# Reshaping a nanobody's interface with an IPT/TIG domain protein

The starting design is a 112-residue nanobody that sits across several strands and an adjoining loop of its target, an IPT/TIG domain-containing protein from Betaproteobacteria. All structures and binding effects here are computed, not measured, and may be mistaken.

Target sequence: MNFLKLRRVVWATLFVCGTAMAAPHASVPSVATVGRPVAVTGGGFNPGALISVRVTGPGDTVSMAAVVVAADGSLTHTLVVAQDGAHRVQLLLADGSAATPELLFQATR

Starting nanobody: EVQLVESGGGLVQAGGSLRLSCVASGILVRDHVMAWYRQPPGNERDWVATIHSDLTRYADSVKGRFTVSRDNAKNTLYLQMNSLEPEDTATYYCWDMLYQIWGQGTLVTVSS

In silico complex, binder last:
């Protein structure tokens, strides 16, 4: 007598919840002026999360600031750059991992 | 040159406490986003805590038991570890987020 018991197959209805949750996203103007404020804005972050804004500029110069995500999951950070040329902006979670794709802008005088 | 040197690890019984120190040179800890990580034997490095200025964040596994802090006059980052468990056994690393520099690590062993 086999112990291969009939296994009951239960049909599970898969409920697809709509696309209510967007991934974290951010943007920066593609062109900016040296010495003037540049706004980094974003949404879809966990409220209250600590986000580090790492900026890499010409000559591999680096700078960093931190911002706390607003209650609605949004963030805004203002930065000012001293050099003309290409800049890269990375938003990092508290654990050092990237929260969003890298952002790029060109600074001009 | 940026250097981070951890100390204060050792053997402790479960339920005990340790305070780890990370002395920095080449940066000011007050101005940087800094973190503690740990690597359990045979496992990947896990995030523990992050501090920037007065803002702190913790991994869920250590929240309420561990406290990250700094002494700006000594340019030193601390990790106060309370209510230690055998699962907290690891090499603990200090990390600077801006330059992505690691310290050498300090071993913490928690015995049951």
């Amino acid at each position: 007598m086999n112990f291969l018991k009939l296994r009951r197959v239960v049909w599970a209805t898969l409920f697809v919840c709509g696309t209510a949750m967007a991934a974290p996203h951010a943007s920066v103007p593609s062109v900016a002026t040296v010495g003037r404020p540049v706004a980094v804005t974003g949404g879809g972050f966990n409220p209250g999360a600590l986000i580090s804004v790492r900026v890499t500029g010409p000559g591999d110069t680096v700078s960093m600031a931190a911002v706390v995500v607003a209650a609605d999951g949004s963030l805004t950070h203002t930065l000012v750059v001293a050099q003309d040329g290409a800049h890269r902006v990375q938003l990092l979670l508290a654990d050092g991992s990237a929260a969003t794709p890298e952002l790029l802008f060109q600074a001009t005088r | 040159e940026v250097q981070l040197v951890e100390s204060g690890g050792g053997l402790v019984q479960a339920g005990g406490s340790l305070r780890l120190s990370c002395v920095a040179s080449g940066i000011l800890v007050r101005d940087h986003v800094m973190a503690w990580y740990r690597q359990p034997p045979g496992n990947e490095r896990d995030w523990v805590a992050t501090i920037h200025s007065d803002l702190t964040r913790y991994a869920d596994s250590v929240k309420g038991r561990f406290t990250v802090s700094r002494d700006n006059a000594k340019n030193t980052l601390y990790l106060q570890m309370n209510s230690l468990e055998p699962e907290d056994t690891a090499t603990y690393y200090c990390w600077d987020m801006l330059y992505q520099i690691w310290g050498q690590g300090t071993l913490v062993t928690v015995s049951s």

Numbering runs sequentially along each chain rather than by an antibody scheme. In the binder's CDR2, His52, Leu55 and Arg57 cover the target's Ala66, Leu50 and Val68. In CDR3, Met97, Leu98 and Tyr99 lie over the patch around the target's Val62 and Met64. The binder's Tyr37, Trp47 and Thr50 hydrogen-bond to the backbone of the target loop at Ala94 and Asp95.

Each design mutates the best binder so far, called the reference, and is compared with it.

## Design 1

Does Leu55Pro reduce binding to the target? Yes, predicted binding falls sharply. In the reference, Leu55 rests against the target's Leu50 and Val68, but the mutant cannot be placed reliably. Proline restricts the backbone and may distort CDR2.

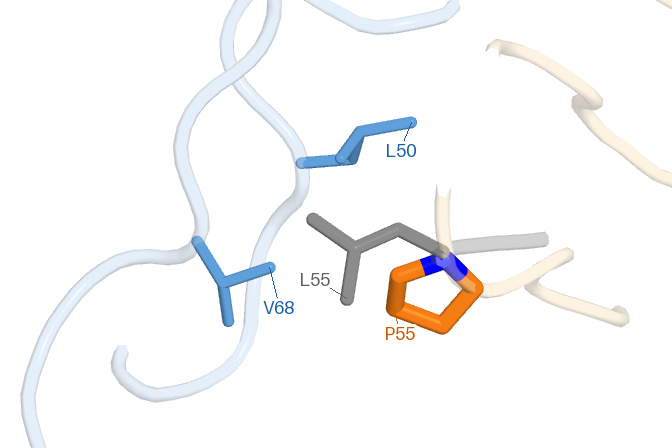
Leu55Pro near target Leu50 and Val68, with the old side chain gray, the new one orange and target residues blue. Here and below, any dashes link polar atoms that lie close in one sampled model; only those that persist from model to model count as bonds in the text.

## Design 2

Briefly, what does Leu55Phe/Arg57Val/Met97Leu do to binding? It is predicted to impair it severely, and no dependable bound arrangement emerges. Valine cannot reproduce Arg57's hydrogen bond to the target's Gly48 backbone. Branched leucine may also fit poorly where Met97 meets target Ser52, Met64 and Leu92, but no single mutation can be blamed.

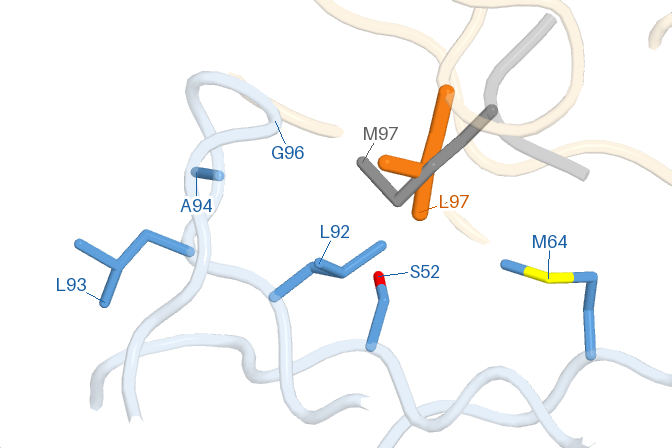
Met97Leu among target residues including Ser52, Met64 and Leu92.

## Design 3

Would Leu55Ile bind any differently from the reference? Yes, more strongly in the prediction, and it becomes the reference. Isoleucine stays against the target's Leu50 but gives up Val68. Both side chains are hydrophobic and equal in size, and the contacts do not explain the gain.

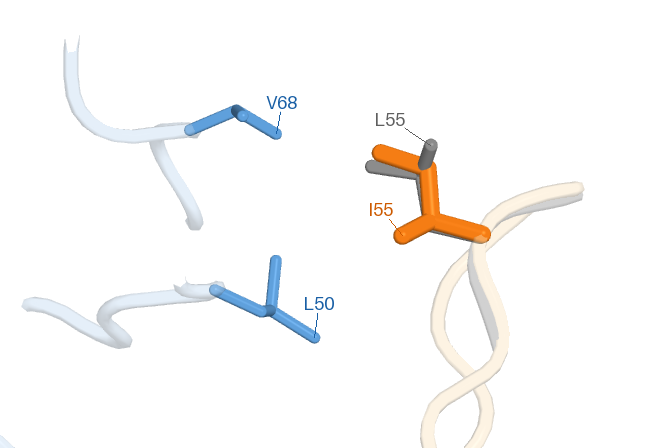
Leu55Ile beside target Leu50 and Val68, with the old binder overlaid on the new pose.

## Design 4

Does His52Phe/Gln100Glu reduce binding? No, it increases predicted binding, and both mutations are carried forward. Phe52 keeps histidine's contact with the target's Ala66, offering that methyl group a less polar ring. In CDR3, Gln100 merely leans on the target's Arg54, whereas negatively charged Glu100 forms a salt bridge with it. Either change, or both, could account for the improvement.

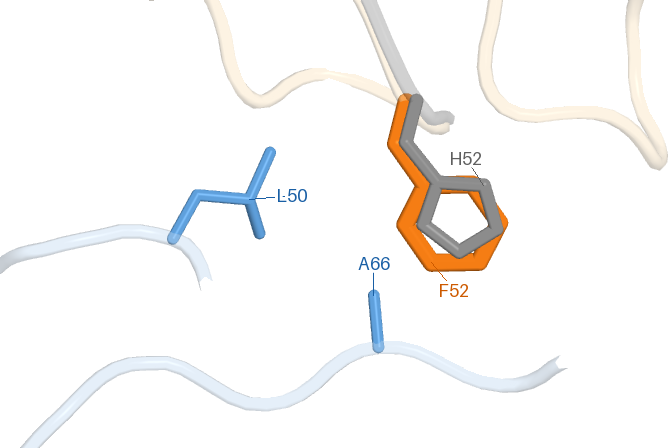
His52Phe beside target Leu50 and Ala66.

## Design 5

In short, how does Ile55Leu/Met97Val affect binding? It greatly impairs modelled binding. Leu55 regains the target's Val68. The shorter Val97 still touches target Met64 but no longer reaches Leu92, and a backbone hydrogen bond to target Arg54 shifts from binder residue 98 to 97. The lost reach may matter, although this pair alone cannot show it.

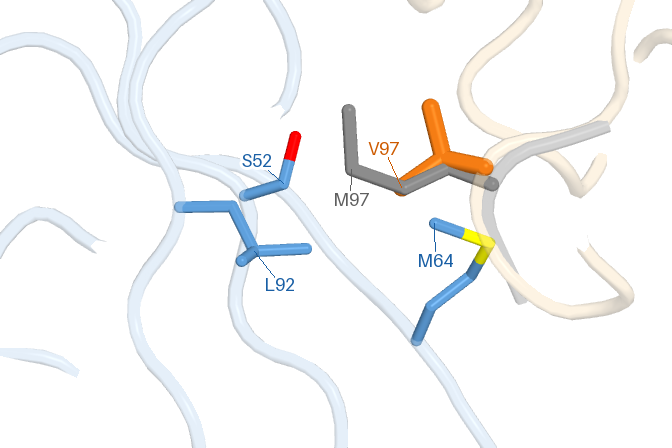
Met97Val near target Ser52, Met64 and Leu92, with the old binder overlaid on the new pose.

## Design 6

Would Leu98Ser change how well the nanobody binds? Yes, it is expected to bind more weakly. Serine preserves the backbone hydrogen bond to the target's Arg54 but loses leucine's packing against target Val62, Ser63 and Met64. In this setting, the small polar side chain seems to leave a largely hydrophobic patch uncovered.

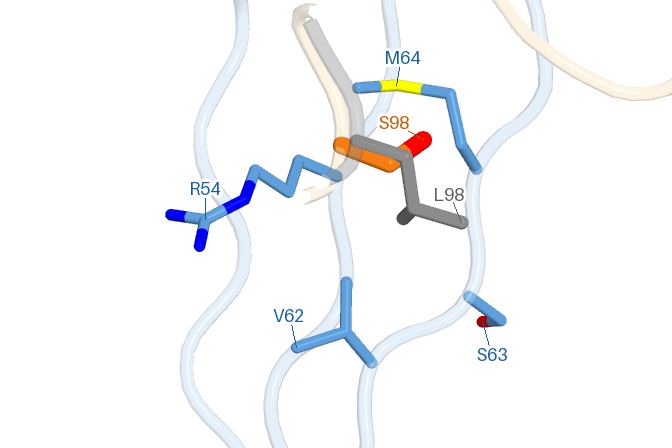
Leu98Ser beside target Arg54, Val62, Ser63 and Met64.

## Design 7

Does Ile55Leu/Leu98Ser reduce binding? No, predicted binding holds, and the reference is unchanged. Ser98 now touches the target's Met64, though it loses the hydrogen bond to Arg54. Leu55 reaches target Val68, while the binder's Phe52, Arg57 and Met97 pick up target Ala65, Leu50 and Ser52, respectively. This added packing may offset the loss of Leu98, suggesting that serine's cost depends on its surroundings.

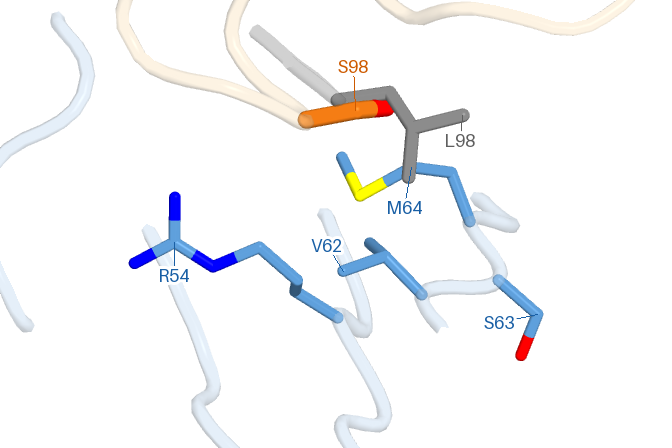
The Leu98Ser part of the pair, with target Arg54, Val62, Ser63 and Met64.

## Design 8

Briefly, what does Ile55Leu alone do to binding? It has essentially no predicted effect, so Ile55 stays. Leucine adds the target's Val68 to its Leu50 contact, and the binder's Arg57 also gains Leu50, without evident benefit. This points to Met97Val as the likely source of the large loss in design 5.

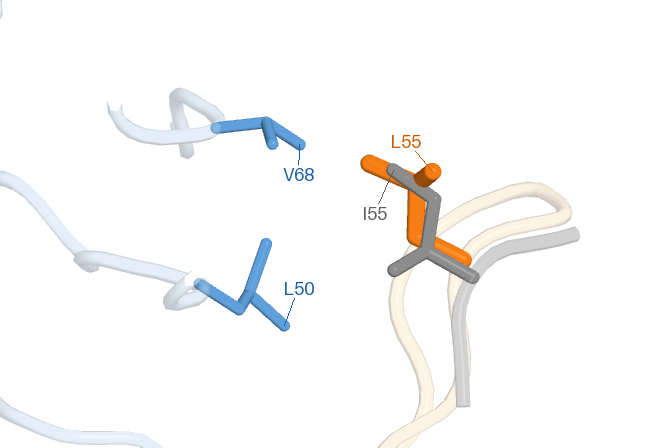
Ile55Leu beside target Leu50 and Val68.

## Design 9

Would Arg57Thr/Leu98Arg bind differently from the reference? Yes, far more weakly, as computed. Thr57 still touches the target's Ala94 but lacks the hydrogen bond to Gly48. Arg98 keeps the backbone bond to target Arg54 and adds a hydrogen bond to Val62's backbone, while the binder's Tyr99 loses Val62. The missing Gly48 bond and a positive charge near Arg54 are both plausible costs.

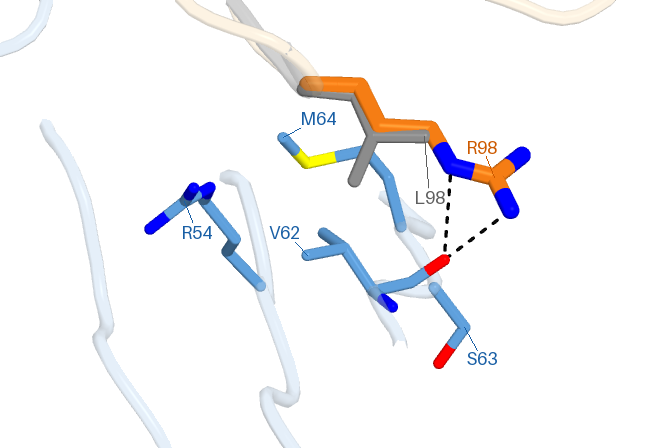
Leu98Arg near target Arg54, Val62 and Met64, with the old binder overlaid on the new pose.

## Design 10

Does Arg57Tyr reduce binding? Yes, it lowers predicted binding. Tyrosine lies against the target's Ala49, Leu50 and Ala94, and neighboring CDR2 residues gain contacts too, but the hydrogen bond to target Gly48 disappears. Broader packing apparently cannot replace arginine's long reach to that backbone.

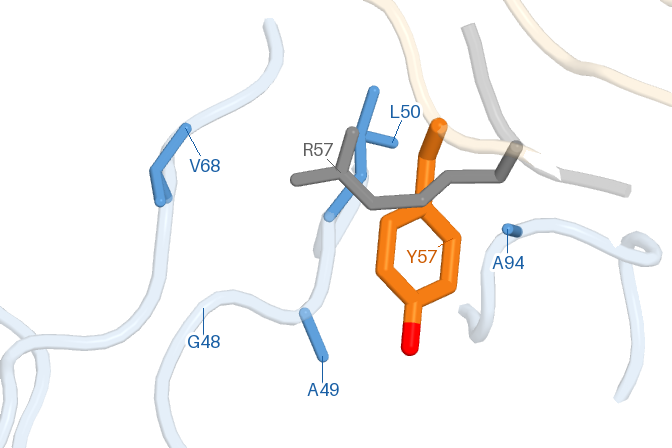
Arg57Tyr among target Gly48, Ala49, Leu50, Val68 and Ala94.

## Design 11

In short, how does Arg57Tyr/Tyr99Arg affect binding? It impairs it in the model. Tyr57 again trades the bond to target Gly48 for packing. Arg99 finds no lasting partner where Tyr99 touches target Val62, and the binder's Leu98 loses its bond to target Arg54. Since Arg57Tyr is unfavorable alone, the share due to Tyr99Arg is unclear.

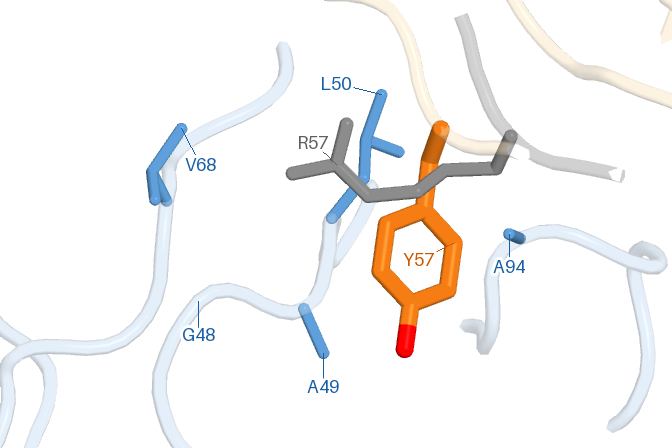
The Arg57Tyr part of the pair, with target Gly48, Ala49, Leu50 and Ala94.

## Design 12

Would Arg57Phe/Leu98Tyr/Tyr99Phe bind any differently? Yes, it is predicted to bind much more weakly, and its position on the target is too uncertain to assign contacts. Phenylalanine's side chain cannot hydrogen-bond to target Gly48, and Tyr98 might crowd the strand carrying target Val62 and Met64, but the effects cannot be separated.

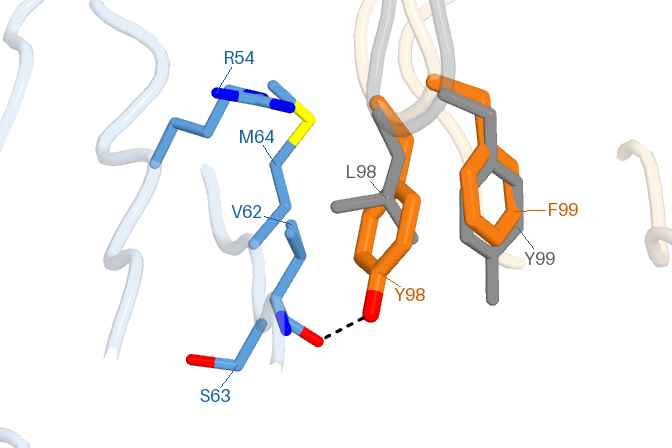
Leu98Tyr and Tyr99Phe near target Arg54, Val62, Ser63 and Met64.

## Design 13

Does His32Asn/Ile55Met/Leu98Ser reduce binding? No, computed binding improves, and all three mutations enter the reference. In CDR1, Asn32 grazes the target's Met64, whereas histidine has no persistent contact. Flexible Met55 keeps target Leu50 and extends to Ala66. Of leucine's target contacts, Ser98 retains only Met64.

As in design 7, the binder's Phe52, Arg57 and Met97 gain packing. The interface may settle differently around this combination, but no mutation earns the credit alone.

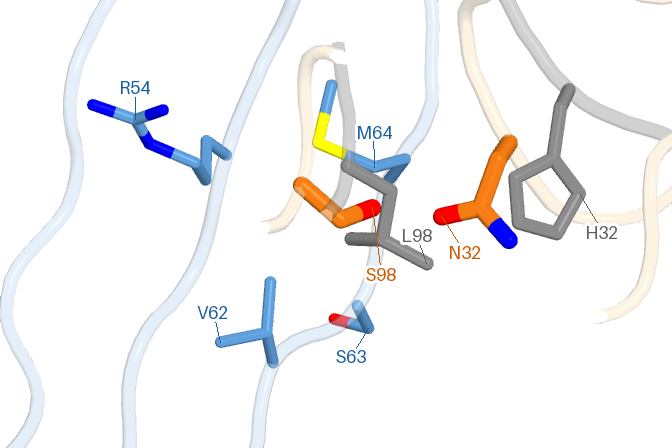
Leu98Ser and His32Asn near target Arg54, Val62, Ser63 and Met64.

## Design 14

Briefly, what does Met55Trp/Trp95His/Ser98Phe do to binding? It causes a large predicted loss. Trp55 swaps target Ala66 for Val68, and His95 loses tryptophan's contact with target Gly96. Phe98 covers target Val62 through Met64 and bonds to Arg54 through its backbone. However, the binder's Met97 loses target Ser52 and Arg54, and Tyr99 loses target Val62. The new bulky rings may displace their neighbors, or the smaller His95 may leave a gap.

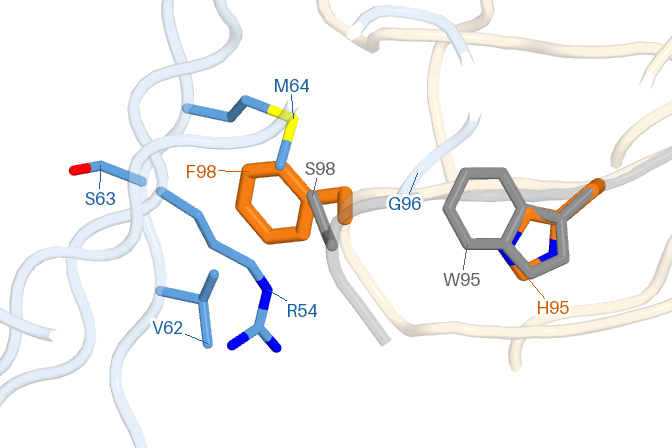
Ser98Phe and Trp95His with target Arg54, Val62, Met64 and Gly96.

## Design 15

Would Ser98Leu/Glu100Asp bind differently from the reference? Yes, more weakly, by prediction. Leu98 recovers the target's Val62 and Ser63 and its backbone bond to Arg54, but Asp100 loses the salt bridge. Aspartate carries glutamate's charge on a side chain one carbon shorter, so it probably falls short of target Arg54. Leu98 could also contribute to the loss.

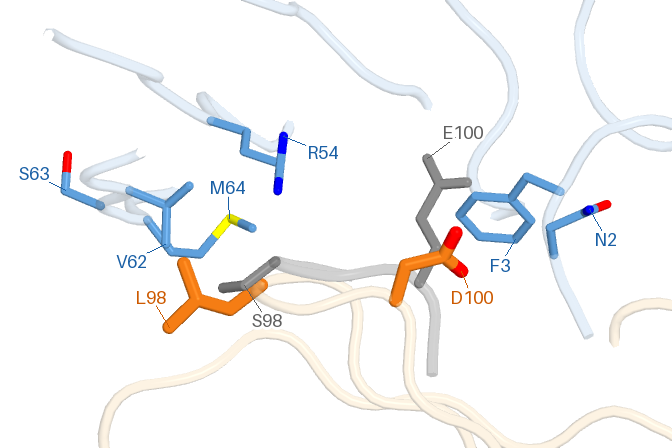
Ser98Leu and Glu100Asp with target residues including Arg54, Val62 and Met64.

## Design 16

Does Asp31Asn/Met97Arg reduce binding? Yes, modelled binding drops steeply, and no reliable complex is obtained. In the reference, Asp31 only brushes the target's Met64, whereas Met97 nestles among target Ser52, Met64 and Leu92. Putting a positive charge in that mostly nonpolar site, near target Arg54, is the likelier cause, though it is not tested alone.

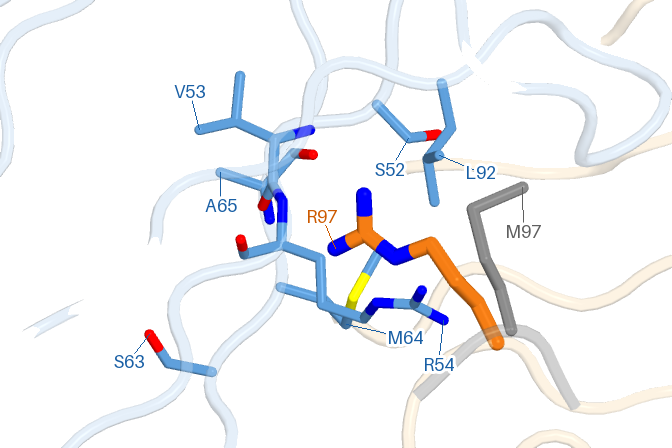
Met97Arg near target Ser52, Arg54, Met64 and Leu92, with the variant overlaid on the earlier design's pose.

## Which design comes out best?

Design 13 does, and it is predicted to bind far better than the start, with a confidently modelled interface. It carries His32Asn/His52Phe/Leu55Met/Leu98Ser/Gln100Glu.

Final nanobody: EVQLVESGGGLVQAGGSLRLSCVASGILVRDNVMAWYRQPPGNERDWVATIFSDMTRYADSVKGRFTVSRDNAKNTLYLQMNSLEPEDTATYYCWDMSYEIWGQGTLVTVSS

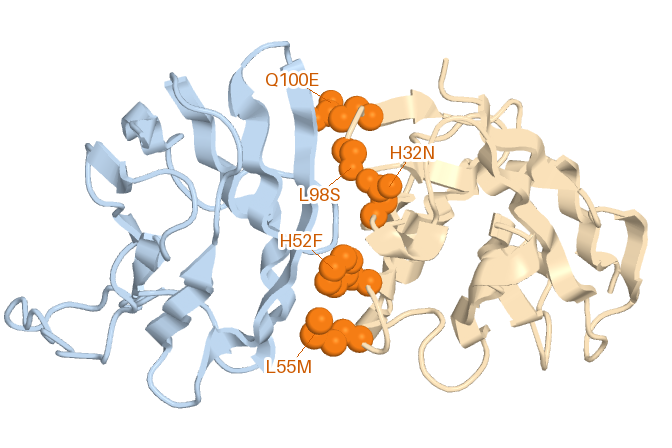
The final complex, with the target pale blue, the binder pale orange and side chains that differ from the start as orange spheres.

## What does this target want from a binder?

The predictions favor hydrophobic cover over the target's strands, flanked by long polar side chains. The binder's Met97 reaches target Met64 and Leu92, Phe52 spans target Met64 through Ala66, and methionine, isoleucine or leucine at binder position 55 covers target Leu50. Arg57 supplies the hydrogen bond to target Gly48, and Glu100 the salt bridge to target Arg54. Binder position 98 depends on context: serine is unfavorable alongside Ile55 but belongs to the best combination.

The binder's Tyr37, Trp47 and Thr50 hold the target loop and Val33 touches target Met64, though alternatives to these are untested. Trp95 and Tyr99 appear worth keeping, on evidence from combined mutations only.

The predictions disfavor proline at binder position 55 and every design that replaces Arg57 or Met97. More tentatively, they argue against arginine or aromatic rings at 98 and a shorter acid at 100.